Researcher: The target is a histidine kinase from Eubacteriales, possibly a single domain of it, and the binder is a nanobody.

Target sequence: MPGTKKVKELMVPVSEYPVVYNTDTLKDAIKILKNHIDENKGHRSVIVLKREGTEEKIAGLLTVGDILNAIKVKTMCKDDDGDFTMSWSRFYHVGSLCNIITKVGEAISPLVTEFVQSEQDVSDAIRILMTNDINILPVFEGGKLVGIIRAIDILDYIGDLL

Starting nanobody: QVQLVESGGGLVQAGGSLRLSCAASGFTFSKYQMHWYRQAPGKEREWVAAITSKGNLQHYADSVKGRFTISRDNAKNTVYLQMNSLKPEDTAVYYCNVLIFRGILEYSNYWGQGTQVTVSA

Predicted starting complex, target first:
């Protein structure tokens, strides 16, 4: 396997991601992500922005896993348990009300302090992903966030070489 | 208040060695990757080396691989760059860098003032 491929060659630039705001709801994020997937863009995450005065700054990342985890946690919320725990109607109603109005900012991915530089070898990224048991890394260039490299991007590259 | 202070720069002949140090304060040093960058006159700042928070992985730009070694001492809050087999092309101001994260993509970027390295032919 060639070990000279650079992270910047396999990363997804931040500009290609759909965006939401930290104050949007999970319902909003699901709609945006579904529309992005329907347009065959291939990305399964949204970048979360926050407004600071007249400027917008990146506040985080929201993956499909983050959304599902937030829905799962909220379906166990402190709602009235009622008599109909097995009812499909009650299940959908409780899940929908609890999960859909949660703010995106409350569901963003956990803090991860590992990252890679755009000029690093892909092998460096593989070692960091494996050592930390994570599937994505932010990519920096000159101290600025420029992209995200995912385990699946690396696998696609390896598959092309076989 | 985050502070990064580089030292150890100077004038050296080609083929020589220098060891740069960067003393860090104002954050939990052992939680963050540390990086070295350099900027030659008339050029953009370029990445040189990285070391993970635990010090177990080190990474280098192609131009310095095999000649430079990055290390850290978390007890002293210090990161080092051992530069061997120096070339005139290594002449630059060397900067220590840390990205401090408040979320996965939410960060603040901190630089030191830099230390000059001059390699004479």

Where is the site?

Modeller: It spans strands carrying target Ile58, Phe140 and Leu145, a loop around Phe115, and a helix including Asp124 and Thr131. Numbering runs sequentially along each chain, without an antibody scheme. Every structure and outcome here is a computed prediction, not a measurement.

Researcher: Each round modifies the incumbent, the best design so far. What about glycine 103 to glutamate with leucine 105 to arginine, in the binder's CDR3?

Modeller: Gly103 grazes target Leu111, while Leu105 nestles against target Ile58, Gly60, Leu61, Pro138, Leu145 and Ile148. The pair is expected to hurt badly. No reliable pose emerges. A charge probably suits that hydrophobic patch poorly, though this round cannot separate the replacements.

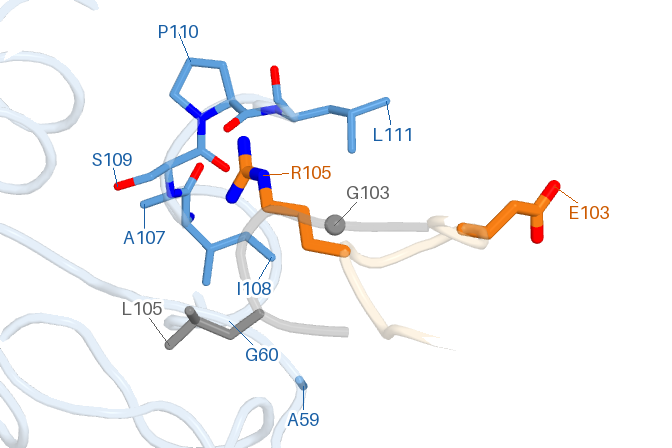
Glycine 103 to glutamate and leucine 105 to arginine are overlaid on the earlier pose near target Ala59, Gly60 and Leu111, with old side chains gray, new ones orange and target residues blue. Each close-up shows one of several predicted models, with close polar atoms joined by dashes; a bond that most other predictions lack is treated as absent in the text.

Researcher: And glycine 103 to isoleucine alone, beside target Leu111?

Modeller: That is a far poorer predicted binder, with no dependable placement. Glycine has little contact to lose, so the loop may need its flexibility or small size.

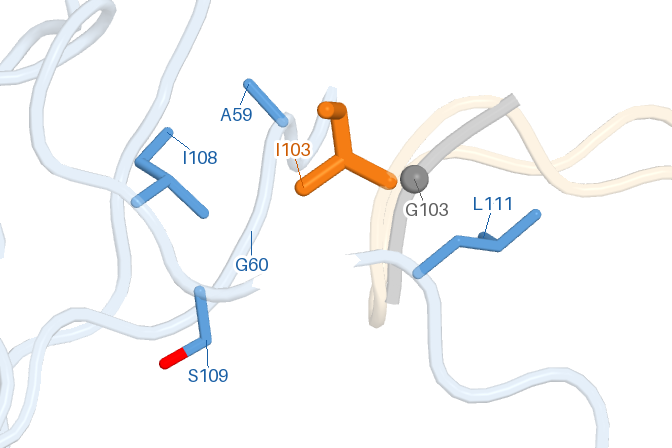
Glycine 103 to isoleucine is shown near target Ala59, Ile108 and Leu111.

Researcher: What does leucine 105 to serine do at the hydrophobic patch?

Modeller: It is computed to be strongly unfavorable, and the pose becomes uncertain. Small, polar serine presumably cannot cover the surface that leucine buries.

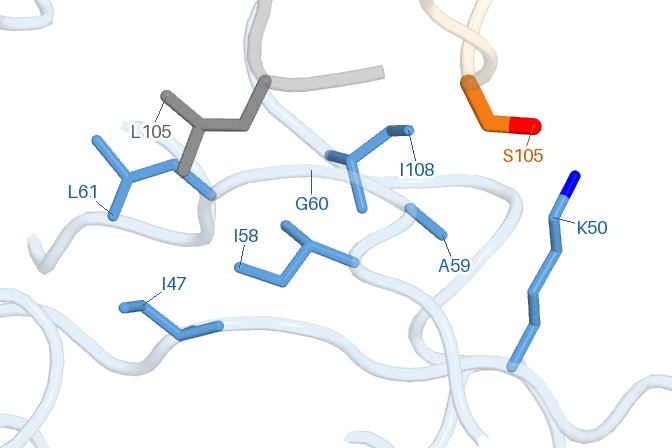
Leucine 105 to serine is overlaid on the earlier pose near target Ile58, Gly60 and Leu61.

Researcher: How about glutamine 33 to phenylalanine, in CDR1?

Modeller: Gln33 hydrogen-bonds to target Glu114 and the backbone of Phe115, and also rests against Phe115. The replacement is expected to hurt greatly. The binder has no settled position, plausibly because a phenyl ring cannot supply those hydrogen bonds.

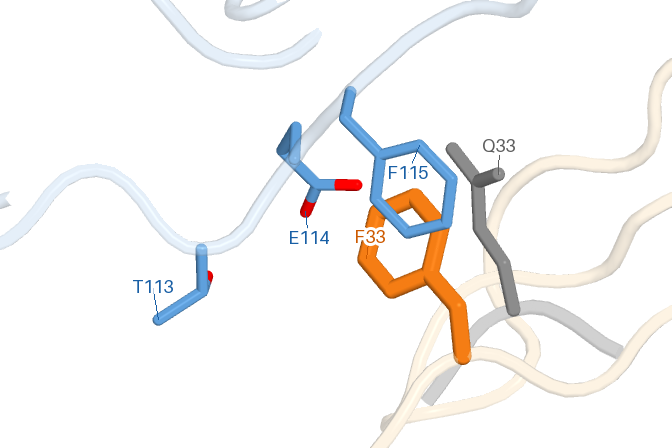
Glutamine 33 to phenylalanine appears beside target Thr113, Glu114 and Phe115.

Researcher: And tyrosine 107 to phenylalanine, in CDR3?

Modeller: Tyr107 lies against target Phe140 and Leu145 and hydrogen-bonds to the Leu145 backbone. The variant is a poorer predicted binder, without a reliable pose. Only the hydroxyl is removed, which suggests that its hydrogen bond matters.

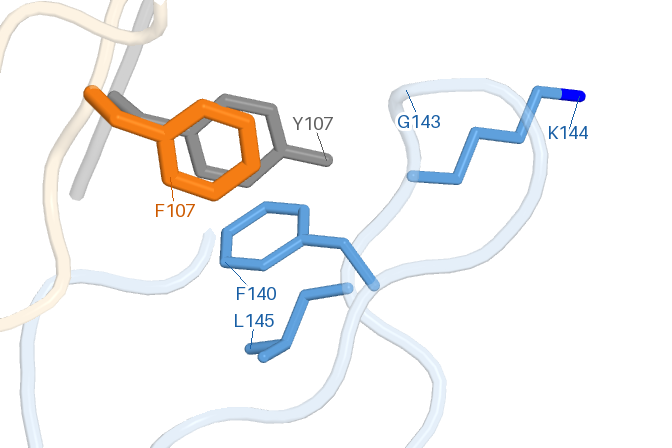
Tyrosine 107 to phenylalanine is shown with target Phe140 and Leu145.

Researcher: What happens with phenylalanine 101 to methionine?

Modeller: Phe101, in CDR3, contacts target Thr113, Phe115 and Phe140. Methionine is computed to be highly unfavorable, leaving the placement unclear. A flexible chain may substitute poorly for a flat ring among aromatic neighbours.

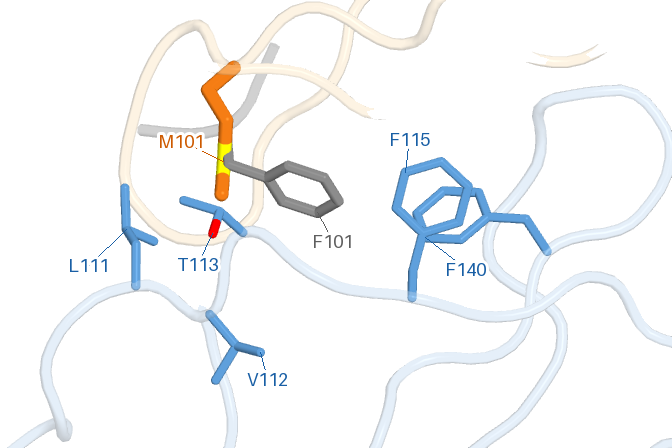
Phenylalanine 101 to methionine appears among target Thr113, Phe115 and Phe140.

Researcher: And tyrosine 107 to leucine, against target Phe140 and Leu145?

Modeller: It gives a much poorer predicted binder. No trustworthy pose results. Leucine lacks both ring and hydroxyl, so hydrophobicity alone seems insufficient.

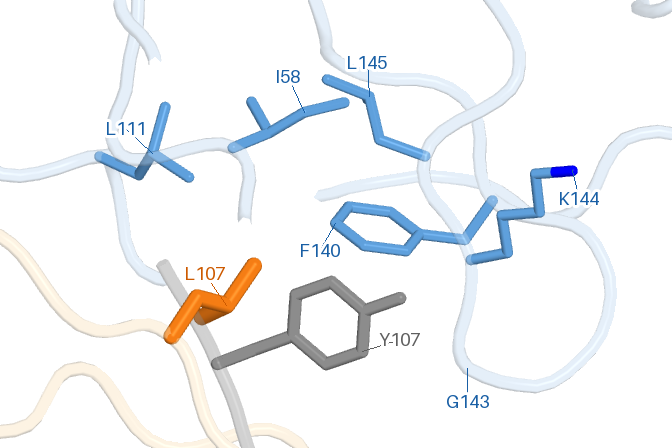
Tyrosine 107 to leucine is shown near target Ile58, Phe140 and Leu145.

Researcher: What about glycine 55 to aspartate, in CDR2?

Modeller: In the starting design, still the incumbent, Gly55 has no consistent target contact. The replacement is expected to help and is carried forward. Asp55 only brushes target Thr131. Binder Thr52 takes over from Leu57 against target Ile128, and binder Tyr37 loses its packing with target Gly142. CDR2 may settle differently, but the contacts offer no clear explanation.

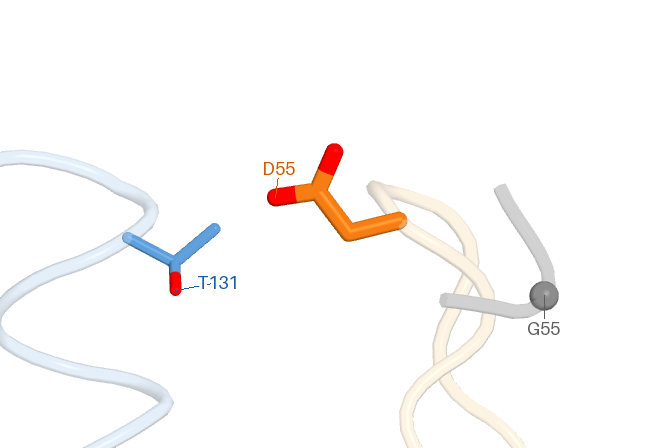
Glycine 55 to aspartate appears beside target Thr131, with the old binder overlaid on the new pose.

Researcher: How does histidine 59 to aspartate fare with isoleucine 104 to phenylalanine?

Modeller: His59, in CDR2, now hydrogen-bonds to target Asp124 and Arg127. Ile104, in CDR3, sits against target Gly60, Leu61, Ser109, Val112 and Ile136. Together the replacements are computed to be very unfavorable. Asp59 hydrogen-bonds to the backbone of target Asp121 but lies near the negative charges of Asp121 and Asp124, while Phe104 finds no lasting contact. Binder Thr52 and Ser53 lose their respective interactions with target Ile128 and Glu114. Repulsion, a poorly fitting ring or both could be responsible.

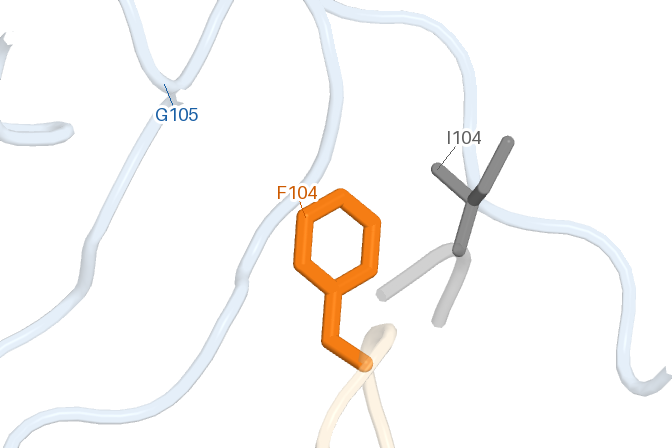
Isoleucine 104 to phenylalanine is shown with target Gly105, the old binder overlaid on the new pose.

Researcher: And asparagine 109 to alanine, in CDR3?

Modeller: Asn109 touches target Gly143 and hydrogen-bonds to its backbone. The replacement is computed to be roughly neutral, so the incumbent stays. Alanine just skims Gly143, but binder Tyr37 gains packing with target Gly142, and binder Trp111 with both glycines, perhaps offsetting the lost bond.

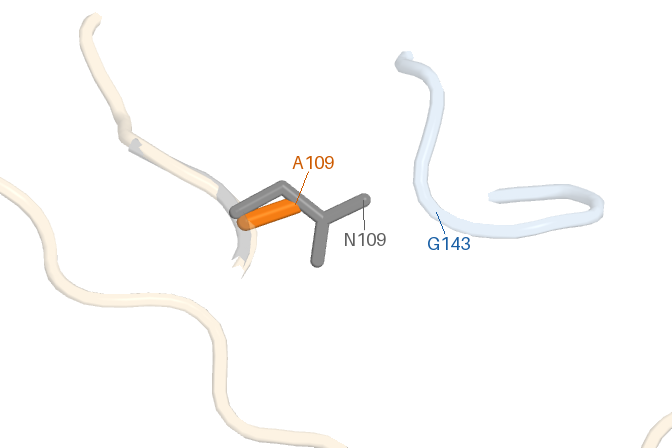
Asparagine 109 to alanine appears next to target Gly143.

Researcher: What about leucine 99 to tyrosine?

Modeller: Leu99, in CDR3, rests against target Phe115 and Phe140. Tyrosine is expected to hurt. It keeps both partners and reaches target Gly143, but despite gains elsewhere, binder Tyr107 loses its packing with target Leu145. The larger ring may disturb its neighbours.

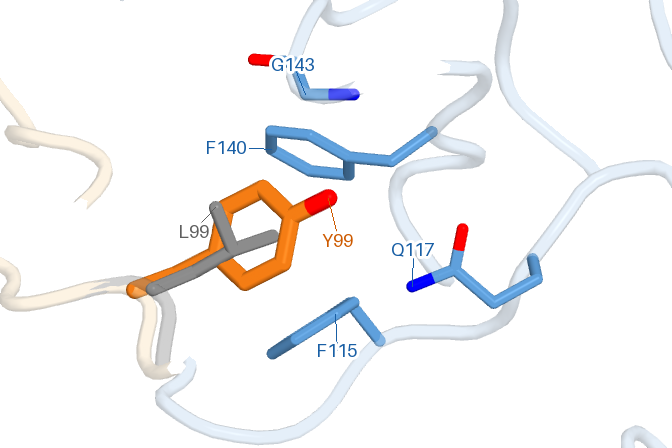
Leucine 99 to tyrosine is shown with target Phe115, Phe140 and Gly143.

Researcher: And isoleucine 104 to glycine, where the side chain meets target Leu61, Val112 and Ile136?

Modeller: This is a better predicted binder and becomes the incumbent. Gly104 only lightly touches target Ala59 and the stretch from Ile108 to Val112, but binder Leu105 gains a backbone-to-backbone hydrogen bond with Ala59. Removing the branched side chain probably lets the loop align with the target strand.

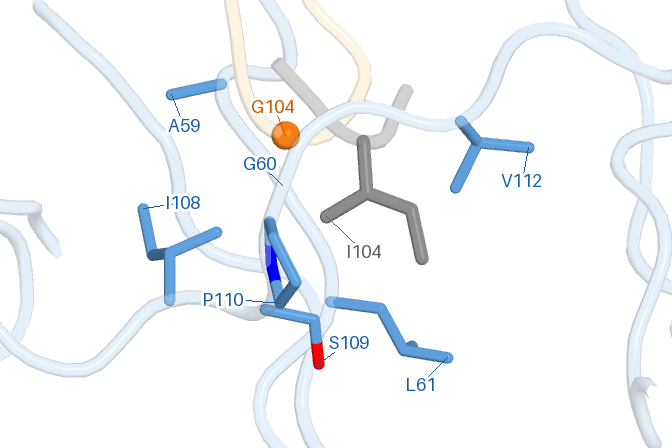
Isoleucine 104 to glycine appears near target Ala59, Leu61, Ser109 and Val112.

Researcher: What does leucine 105 to isoleucine do?

Modeller: Besides that backbone bond, Leu105 now contacts target Ile58, Gly60, Pro138 and Leu145. Its isomer is expected to hurt severely. Ile105 merely grazes target Ala59 and Gly60, losing the packing and the bond. Branching next to the backbone apparently spoils the fit, so shape seems to matter alongside hydrophobicity.

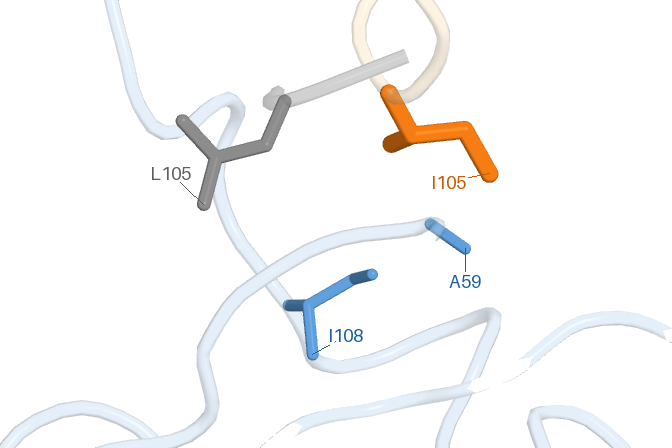
Leucine 105 to isoleucine is shown near target Ala59 and Ile108, with the old binder overlaid on the new pose.

Researcher: And leucine 99 to phenylalanine, against target Phe115 and Phe140?

Modeller: The result is a poorer predicted binder. Like tyrosine, it adds contact with target Gly143. CDR2 gains contacts too, but binder Tyr107 loses its hydrogen bond to target Leu145. Either ring at position 99 thus appears to unsettle Tyr107.

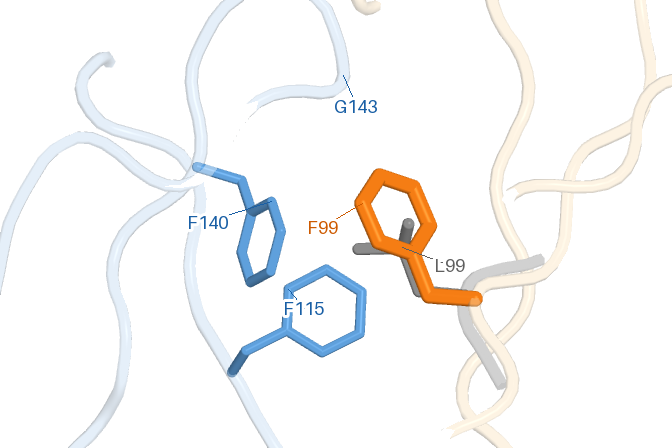
Leucine 99 to phenylalanine appears with target Phe115, Phe140 and Gly143.

Researcher: What about glycine 103 to isoleucine on this incumbent?

Modeller: Gly103 now brushes target Ala59 and Leu111. The replacement is computed to be unfavorable. Isoleucine makes the same faint contacts, so they do not explain the result, though a need for glycine's backbone freedom would fit each round at this position.

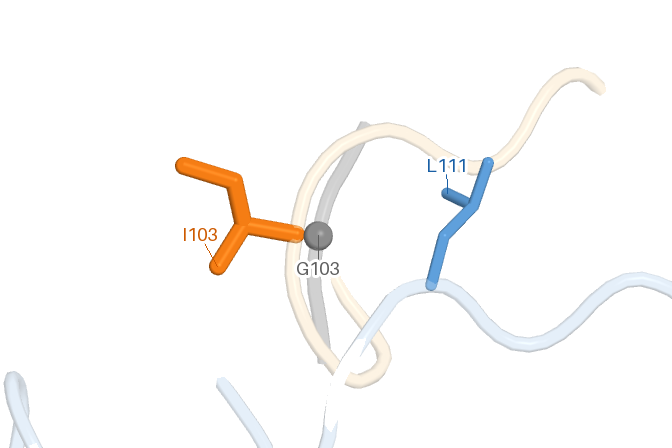
Glycine 103 to isoleucine is shown beside target Leu111.

Researcher: And tyrosine 107 to aspartate?

Modeller: Tyr107 still lies on target Phe140 and Leu145, bonded to the latter's backbone. Aspartate is expected to hurt considerably, and no clear pose remains. A short carboxylate probably cannot cover that nonpolar surface.

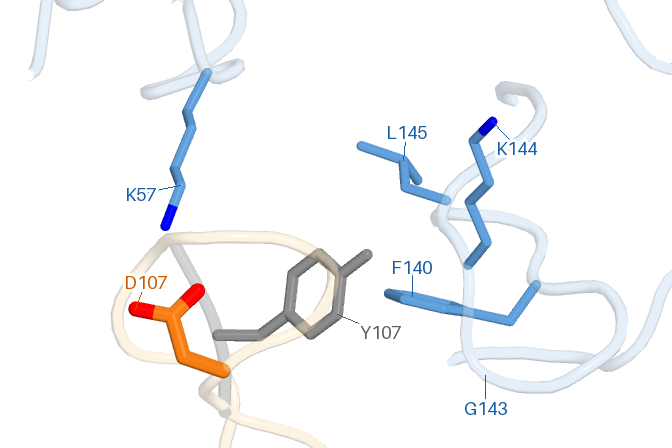
Tyrosine 107 to aspartate is overlaid on the earlier pose near target Phe140, Lys144 and Leu145.

Researcher: How about tyrosine 107 to arginine, at those same contacts?

Modeller: It is a far poorer predicted binder, also without a reliable placement. Arginine offers length and hydrogen-bond donors, but the site seems to prefer a neutral ring bearing a hydroxyl.

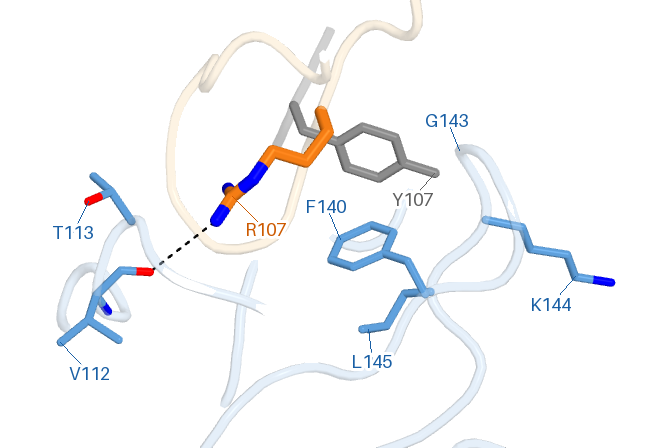
Tyrosine 107 to arginine appears near target Phe140, Lys144 and Leu145.

Researcher: And serine 53 to isoleucine with leucine 99 to valine?

Modeller: Ser53, in CDR2, hydrogen-bonds to target Glu114, and Leu99 contacts target Phe115 and Phe140. The pair is computed to be favorable and is kept. Ile53 lies against target Thr113 and Glu114, bonding to Glu114 through its own backbone, while Val99 retains both aromatic partners. Binder Lys54 gains a backbone hydrogen bond to target Glu114 and packing with Thr131 and Asn132, though binder Asn109 loses its bond to target Gly143. A better-seated CDR2 or less crowding at position 99 might contribute, but neither replacement is tested alone.

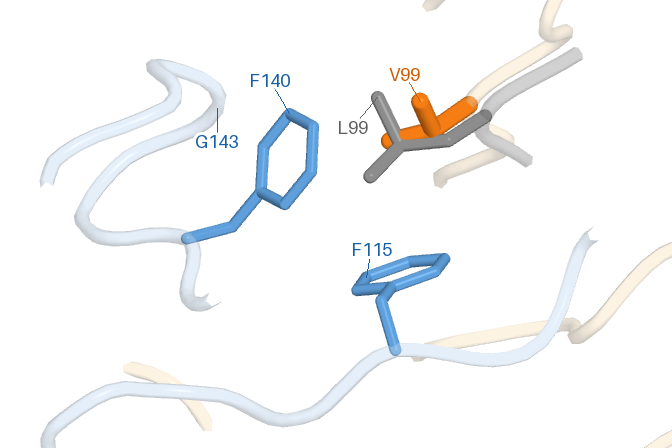
Leucine 99 to valine is shown with target Phe115, Phe140 and Gly143.

Researcher: Which design is best overall?

Modeller: The one combining glycine 55 to aspartate, isoleucine 104 to glycine, serine 53 to isoleucine and leucine 99 to valine. It is a far better predicted binder than the start, with a confidently modelled interface.

Its sequence: QVQLVESGGGLVQAGGSLRLSCAASGFTFSKYQMHWYRQAPGKEREWVAAITIKDNLQHYADSVKGRFTISRDNAKNTVYLQMNSLKPEDTAVYYCNVVIFRGGLEYSNYWGQGTQVTVSA

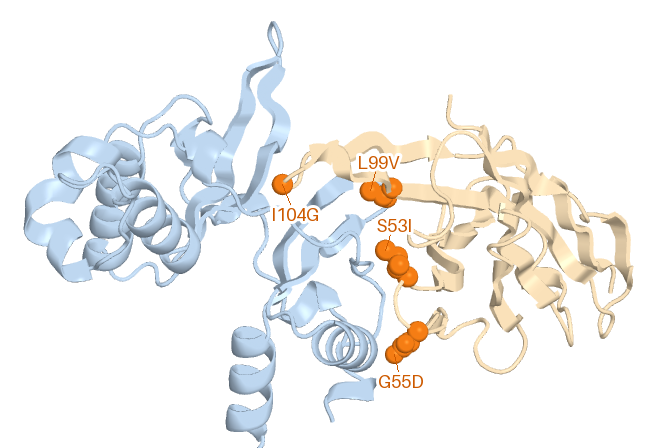
The whole final complex shows the target in pale blue and the binder in pale orange, with side chains that differ from the start as orange spheres.

Researcher: So what does this target want from a binder?

Modeller: The predictions favor precisely shaped CDR3 anchors: Leu105 in the hydrophobic patch around target Ile58 and Pro138, Phe101 against target Phe115 and Phe140, and Tyr107 offering both ring and hydroxyl to target Leu145. They also favor glycines at binder positions 103 and 104, probably to let the loop pair with the backbone of target Ala59, and an aliphatic side chain at binder position 99.

In CDR1, they favor polar Gln33 facing target Glu114 and Phe115. In CDR2, they favor Asp55 near target Thr131, while Ile53 is supported only together with Val99. Binder Asn109 appears more forgiving.

The computed results argue against rings at binder position 99, losing the hydrogen bonds at 33, and changing the anchors even conservatively. More tentatively, they discourage a negative charge at binder position 59, beside target Asp121 and Asp124.